# Editing a minibinder against a bacterial GntR-type helix-turn-helix protein

Target, an HTH gntR-type domain-containing protein: MTEWNDNQPIFRQLADRITEQILQGIWCEGEALPSVRSVAADLKINHLTVMKGYQLLVDEGLVEKKRGQGMFVADGAVGQLKSNQRQDFIEQQIPSIASKLQQLDISLDEFINQLKQHAEDKS

Starting binder, 63 residues: SKEAVRERFKAFVRRYFAENGLDEDFLEEFLADVDAVEWSGPAEELLEHFNIPKDEFPGAYDQ

Co-folded model of the target and the binder:
């Protein structure tokens, strides 16, 4: 995955990708993240850009830099991310979905049935 | 010289870190990496080690 969006700086996109990976459980709390050198080599991006991406995550409290040991997922990062994304989903995304259902003439019953189908064995 | 190129690059890095708000811990680690790098002398080779485009290094413009 080396494709980058032109709409945002690469360091922001890198930070967003790592954030999503933390939320998805690819990186667990307390787990070491790849080194700056490893990320730069794998993604073929500037070391300085990788450092800016990691600095964003440190500033947000999602990542902890341990001197001489590297970067680690901060304790509480998953909870913080889930809380923020839950609020955004309810306040921003649900209204957008409701507008789209109206545009496409999808009933709430049909929408609920589709949600149940994709949720599978979770009900 | 190789030593002169290294010192100009380190000066650029210090400035970059100050201008972009990067922590001292990142700076110390990066400068240590710069000191440890082995290259044949050309500034371009040093930049390639860090994947930095040569038009981002102001060494040619600071002379």
């Amino acid at each position: 995955m080396t494709e980058w969006n032109d709409n945002q700086p690469i360091f922001r996109q890198l930070a967003d990708r790592i954030t999503e990976q933390i939320l998805q459980g690819i990186w667990c709390e307390g787990e070491a993240l790849p080194s700056v050198r490893s990320v730069a080599a794998d993604l073929k991006i500037n070391h300085l850009t990788v450092m800016k991406g990691y600095q964003l995550l440190v500033d947000e409290g999602l990542v902890e830099k341990k001197r001489g040991q590297g970067m680690f997922v901060a304790d509480g990062a998953v909870g913080q991310l889930k809380s923020n994304q839950r609020q955004d989903f309810i306040e921003q995304q649900i209204p957008s979905i409701a507008s789209k259902l109206q545009q496409l003439d999808i009933s709430l019953d049909e929408f609920i049935n589709q949600l149940k189908q994709h949720a599978e064995d979770k009900s | 010289s190789k030593e002169a190129v290294r010192e100009r690059f380190k000066a650029f890095v210090r400035r970059y870190f100050a201008e972009n708000g990067l922590d001292e811990d990142f700076l110390e680690e990066f400068l240590a990496d710069v000191d440890a790098v082995e290259w044949s002398g050309p500034a371009e080779e040093l930049l390639e080690h860090f994947n930095i485009p040569k038009d981002e290094f102001p060494g040619a413009y600071d002379q």

The target site has a nonpolar middle of L48, M51, Y54 and M71, bordered by N46, H47, Q55 and the basic R37, K52, K65 and R67. All structures and binding outcomes here are predictions, with no affinity measurements behind them. Each variant edits the binder and is compared with the baseline, the best design so far.

## Polar borders and the nonpolar middle

E29→Q + E56→Q neutralizes a salt bridge partner of target K65 and a hydrogen bond partner of target N46. The predicted effect is negative. No reliable pose emerges, suggesting that one or both charges help position the binder.

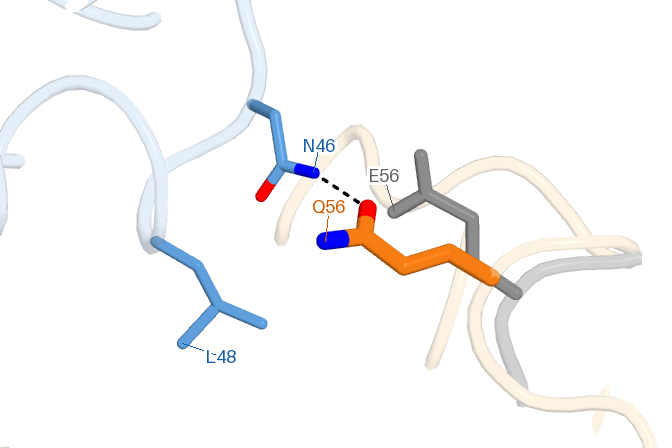
E56→Q near target N46 and L48, with the old side chain gray, the new one orange and target residues blue. Dashes in these pictures mark polar contacts in a single prediction; the text follows the consensus of the predictions, so the two can differ.

F26→M replaces a ring lying against target Y54, Q55, K65 and M71. The edit is predicted to be harmless but no help, and is not kept. Methionine trades target Y54 for M51, while binder D23 loses its packing against target Q55, plausibly an even exchange.

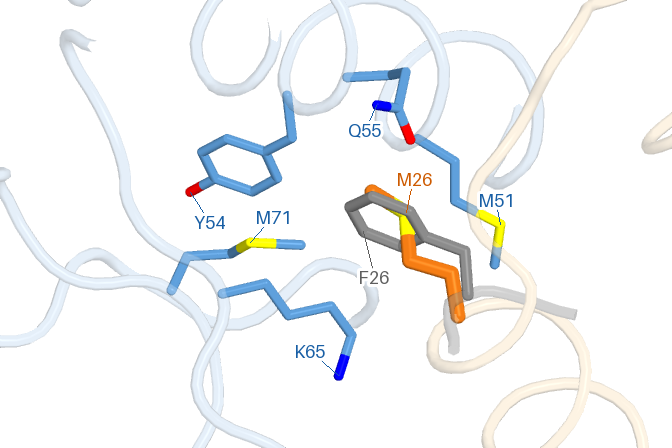
F26→M among target M51, Y54, Q55, K65 and M71.

D25→E + F50→D alters a contact with target K65 and a residue that meets target H47 through both packing and a backbone hydrogen bond. The variant is far inferior by the score and cannot be placed with confidence. Swapping a ring for a charge seems the harsher change, though it is not tested alone.

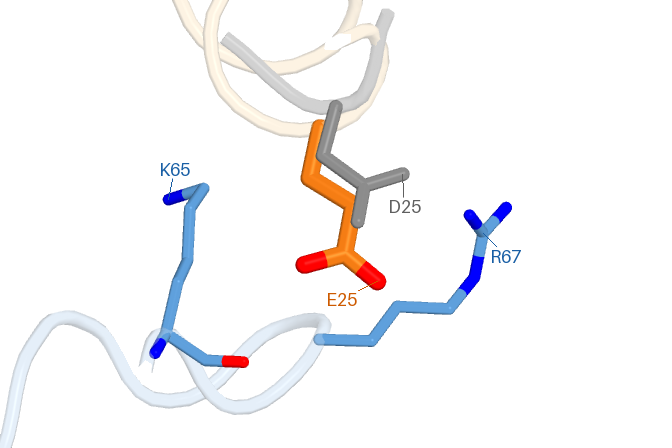
D25→E beside target K65 and R67.

F26→E + N51→D changes the ring beside target Y54 and M71 and an amide that hydrogen-bonds to the backbone of target A40 and I45. The predicted effect is strongly negative, and the pose is uncertain. Burying a carboxylate is costly, and aspartate cannot donate hydrogen bonds as the amide does, so either edit could be responsible.

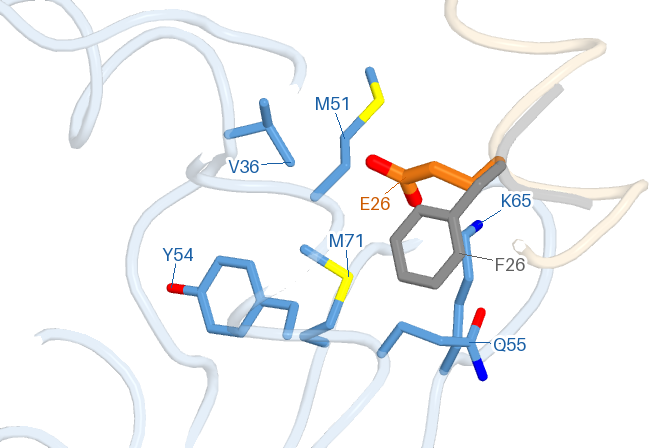
F26→E laid onto the baseline pose, near target M51, Y54 and M71.

## Binder helix 2 and the loop before it

D23→M + D25→E replaces acids that respectively hydrogen-bond to target Q55 and rest against target K65. The pair is predicted to be helpful and becomes the baseline. Binder M23 keeps the backbone bond to Q55 and reaches K65, which binder E25 also touches, while binder F26 leaves Q55. Added packing along the lysine's carbon chain may explain the gain.

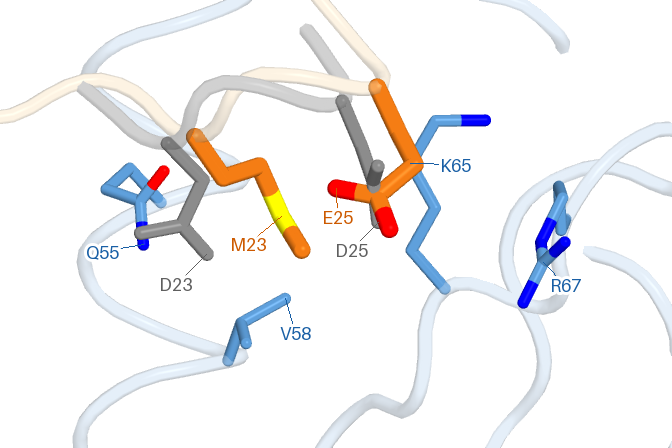
D23→M + D25→E near target Q55, V58, K65 and R67.

F17→M + F30→Q removes two rings from target M51, the second also touching target H47 and L48. By the score, this is far inferior. No dependable pose remains, perhaps because the nonpolar middle loses too much cover.

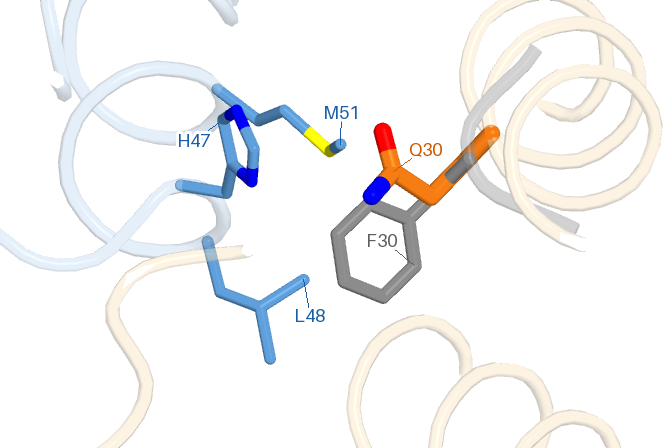
F30→Q beside target H47, L48 and M51.

F26→M returns, with the ring now contacting target M51, Y54, K65 and M71. This time the predicted effect is positive, and the edit is kept. Methionine gives up target Y54 and takes over packing against target Q55 from binder M23. Its flexibility apparently pays off once binder positions 23 and 25 have changed.

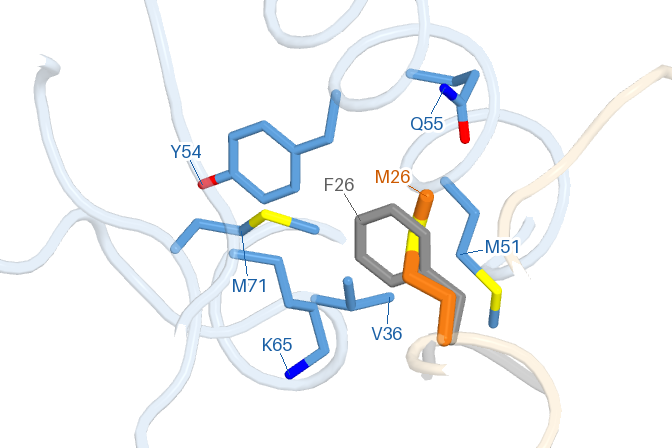
F26→M among target V36, M51, Y54, Q55, K65 and M71.

## Around target L48 and K65

D33→S + I52→V shortens a residue grazing target R37 and another resting on target L48. The predicted effect is neutral, so the baseline stands. Serine makes no lasting contact, and valine only brushes target N46 and L48. A new salt bridge from binder E25 to target R67 may compensate.

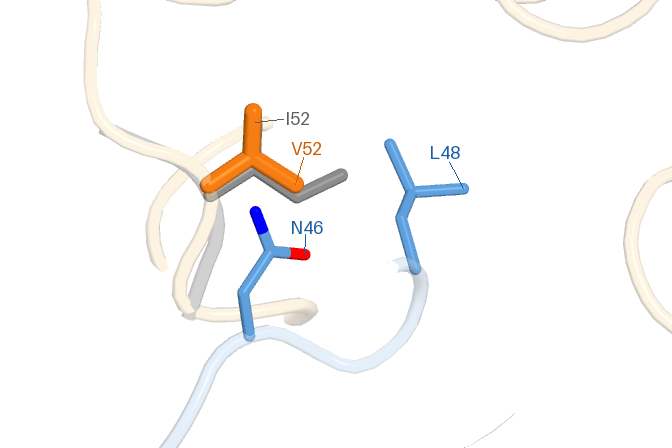
I52→V near target N46 and L48.

Y16→S + E25→D trims a ring spanning target L48 and K52 and an acid against target K65. The combination is predicted to be very harmful. Aspartate retains K65, but serine reaches only L48, which binder I52 no longer touches. Binder F17 and M23 gain contacts, seemingly too little to replace the lost packing.

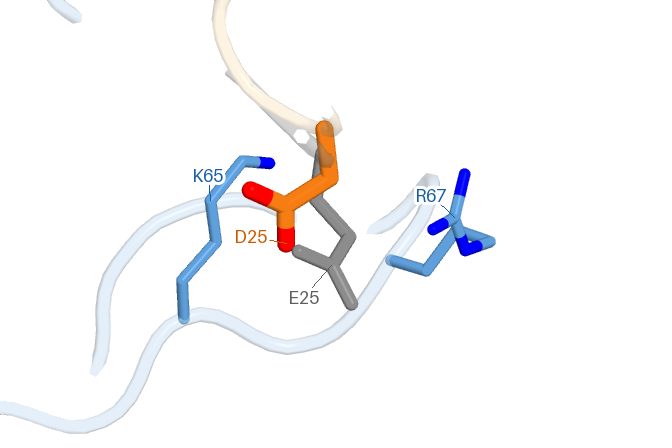
E25→D beside target K65 and R67.

E25→D + M26→W shortens the same acid and enlarges the residue touching target M51, Q55, K65 and M71. The predicted effect is strongly negative. Both positions keep their partners and tryptophan adds target Y54, yet binder F30 leaves target H47. The bulky ring may disturb how the helix sits.

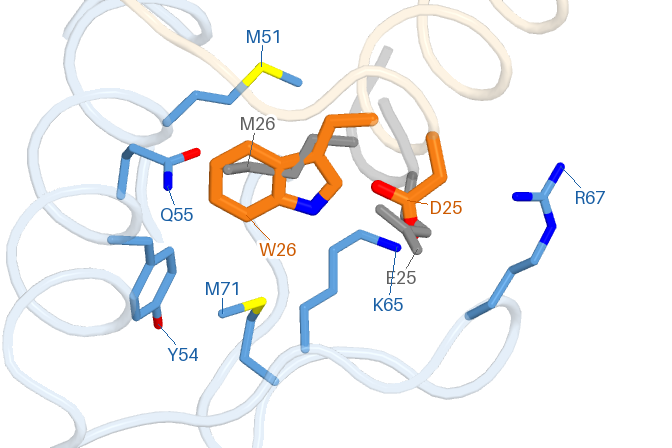
E25→D + M26→W near target M51, Y54, Q55, K65, R67 and M71.

## The two flanks, at target I45 and R67

F12→L + F50→Y + N51→L edits the rings on target L48 and H47 and the amide bonded to the backbone of target A40 and I45. Superior by the score, this becomes the baseline. Binder L12 has no steady contact, Y50 holds target H47 as before, and L51 lies against target A40, K44, I45 and N46. Binder M26 gains target Y54 and binder F57 gains target L48, while binder F30 and E56 lose target H47 and N46, respectively. Broader packing may outweigh the lost hydrogen bonds, but this variant cannot say which edit matters.

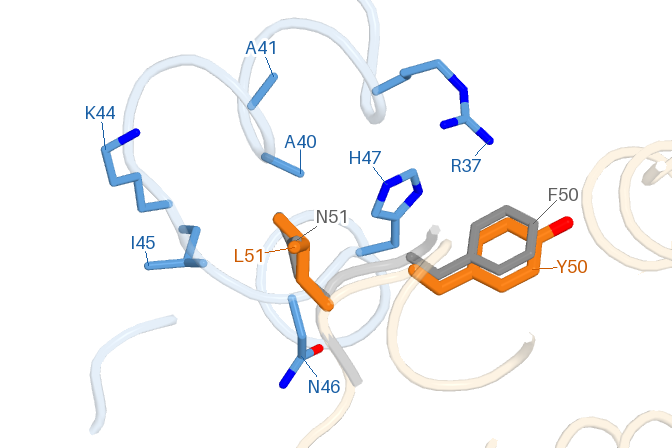
F50→Y + N51→L near target A40, K44, I45, N46 and H47.

G21→Y + F30→S changes a loop glycine skimming target Q55 and the ring on target L48 and M51. The pair is predicted to be very harmful and leaves the pose unresolved. As in the earlier F30 variant, lost nonpolar cover is a likely cause, though the loop may also need glycine's flexibility.

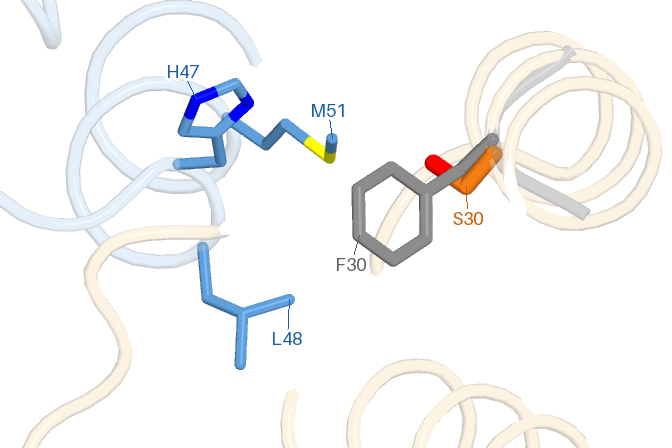
F30→S laid onto the baseline pose, beside target H47, L48 and M51.

E25→L + W39→F replaces the acid against target K65 and a loop residue with no regular target contact. The predicted effect is positive, and both edits carry forward. Binder L25 touches target K65 and R67, binder F39 stays off the interface, and binder L51 loses target K44. Leucine plausibly suits the carbon stems of the basic side chains, although an indirect effect of F39 is possible.

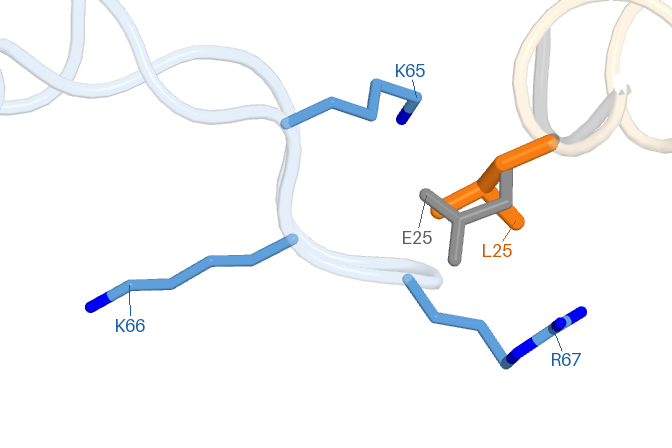
E25→L beside target K65, K66 and R67.

D33→N + P53→G alters an acid now salt-bridged to target R37 and a proline against target N46. This variant is far inferior by the score, with no trustworthy pose. Lost charge pairing, a looser loop or both could explain it.

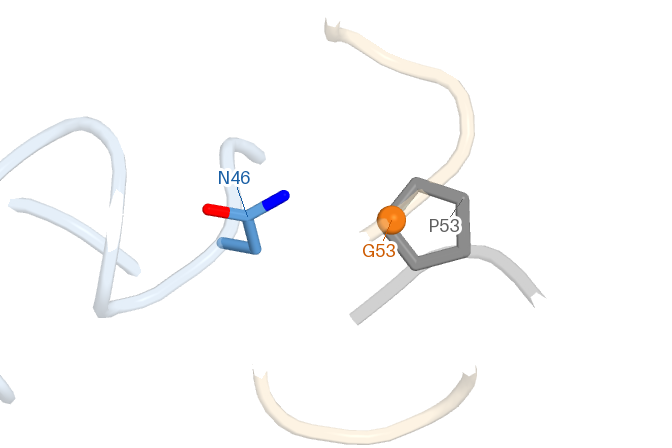
P53→G next to target N46.

## Contacts with target Q55 and H47

M26→W + Y50→F enlarges the residue on target Y54, Q55, K65 and M71 and removes the hydroxyl from the ring on target H47. The predicted effect is strongly negative. Phenylalanine preserves the H47 contacts, and tryptophan adds target V36, M51 and a hydrogen bond to Q55, but binder M23 loses K65. Both tryptophan variants fare badly despite extra contacts, which suggests crowding without isolating it.

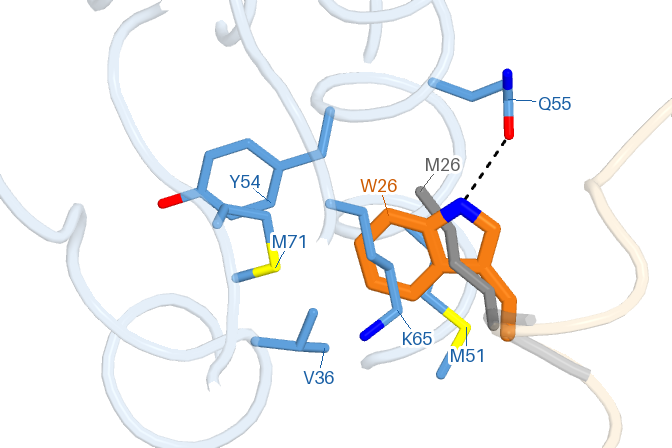
M26→W among target V36, M51, Y54, Q55, K65 and M71.

M23→L puts a branched side chain where methionine lies against target Q55 and K65. The edit is predicted to be harmful. Leucine keeps K65 and the backbone bond to Q55 but loses the Q55 packing, and binder M26 leaves target Y54. An unbranched chain probably fits this space better.

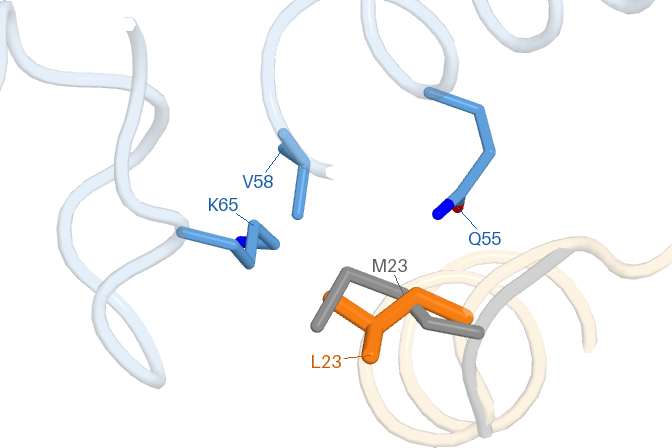
M23→L near target Q55, V58 and K65.

H49→E + I52→T replaces a hydrogen bond partner of target R37 and a nonpolar contact with target L48. By the score the variant is far inferior, and its placement is unclear. A valine variant at binder position 52 is tolerated earlier, so threonine's polarity or the new acid may matter more than lost bulk.

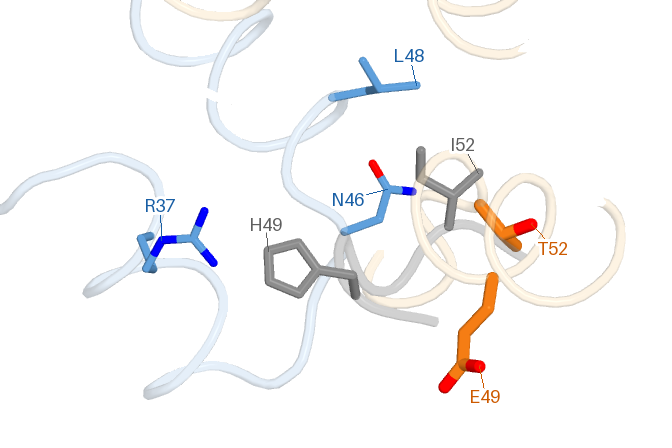
H49→E + I52→T laid onto the baseline pose, near target R37, N46 and L48.

M23→D + L25→D + Y50→F restores starting residues at positions touching target Q55, K65, R67 and H47. Together they are predicted to be very harmful. The H47 contacts survive, but binder D23 keeps only its backbone bond to Q55, and binder D25 touches only K65. Binder N20 and M26 lose packing against target K52 and Y54, and binder E29 loses a hydrogen bond to the backbone of target G68. Thinner nonpolar packing around the start of helix 2 is a likely contributor.

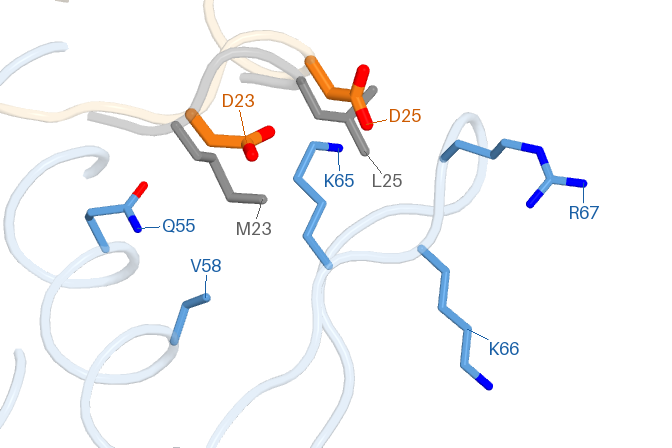
M23→D + L25→D near target Q55, V58, K65, K66 and R67.

## The whole interface

The best design carries F12→L + D23→M + D25→L + F26→M + W39→F + F50→Y + N51→L. It is far superior to the start by the score, and its interface is predicted with confidence.

Final binder: SKEAVRERFKALVRRYFAENGLMELMLEEFLADVDAVEFSGPAEELLEHYLIPKDEFPGAYDQ

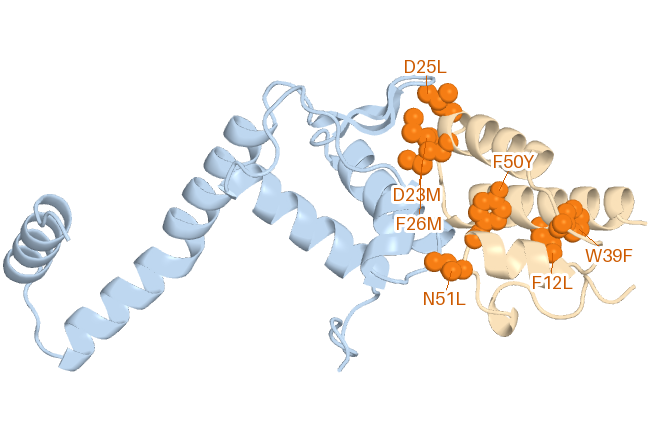
The final complex, with the target pale blue, the binder pale orange and side chains that differ from the start as orange spheres.

The predictions favor covering target L48 and M51 with binder aromatics Y16, F17 and F30, supported by L22 and I52. Toward target Q55, K65 and R67, they favor flexible methionines at binder positions 23 and 26 and leucine at 25. On the other flank, they favor an aromatic at 50, backbone-bonded to target H47, and leucine at 51. The best model also retains binder acids E28, E29 and D33 opposite target R67, K65 and R37, respectively, and hydrogen bonds from binder N20 and H49 to target K52 and R37.

The predictions disfavor small or polar replacements for binder positions 16, 30 and 50, tryptophan or an acid at 26, leucine in place of M23, a return to aspartate at 25, and neutralizing E29 or D33. Most of these preferences come from combined edits; only methionine's advantages over leucine at 23 and, in the edited background, over phenylalanine at 26 are isolated.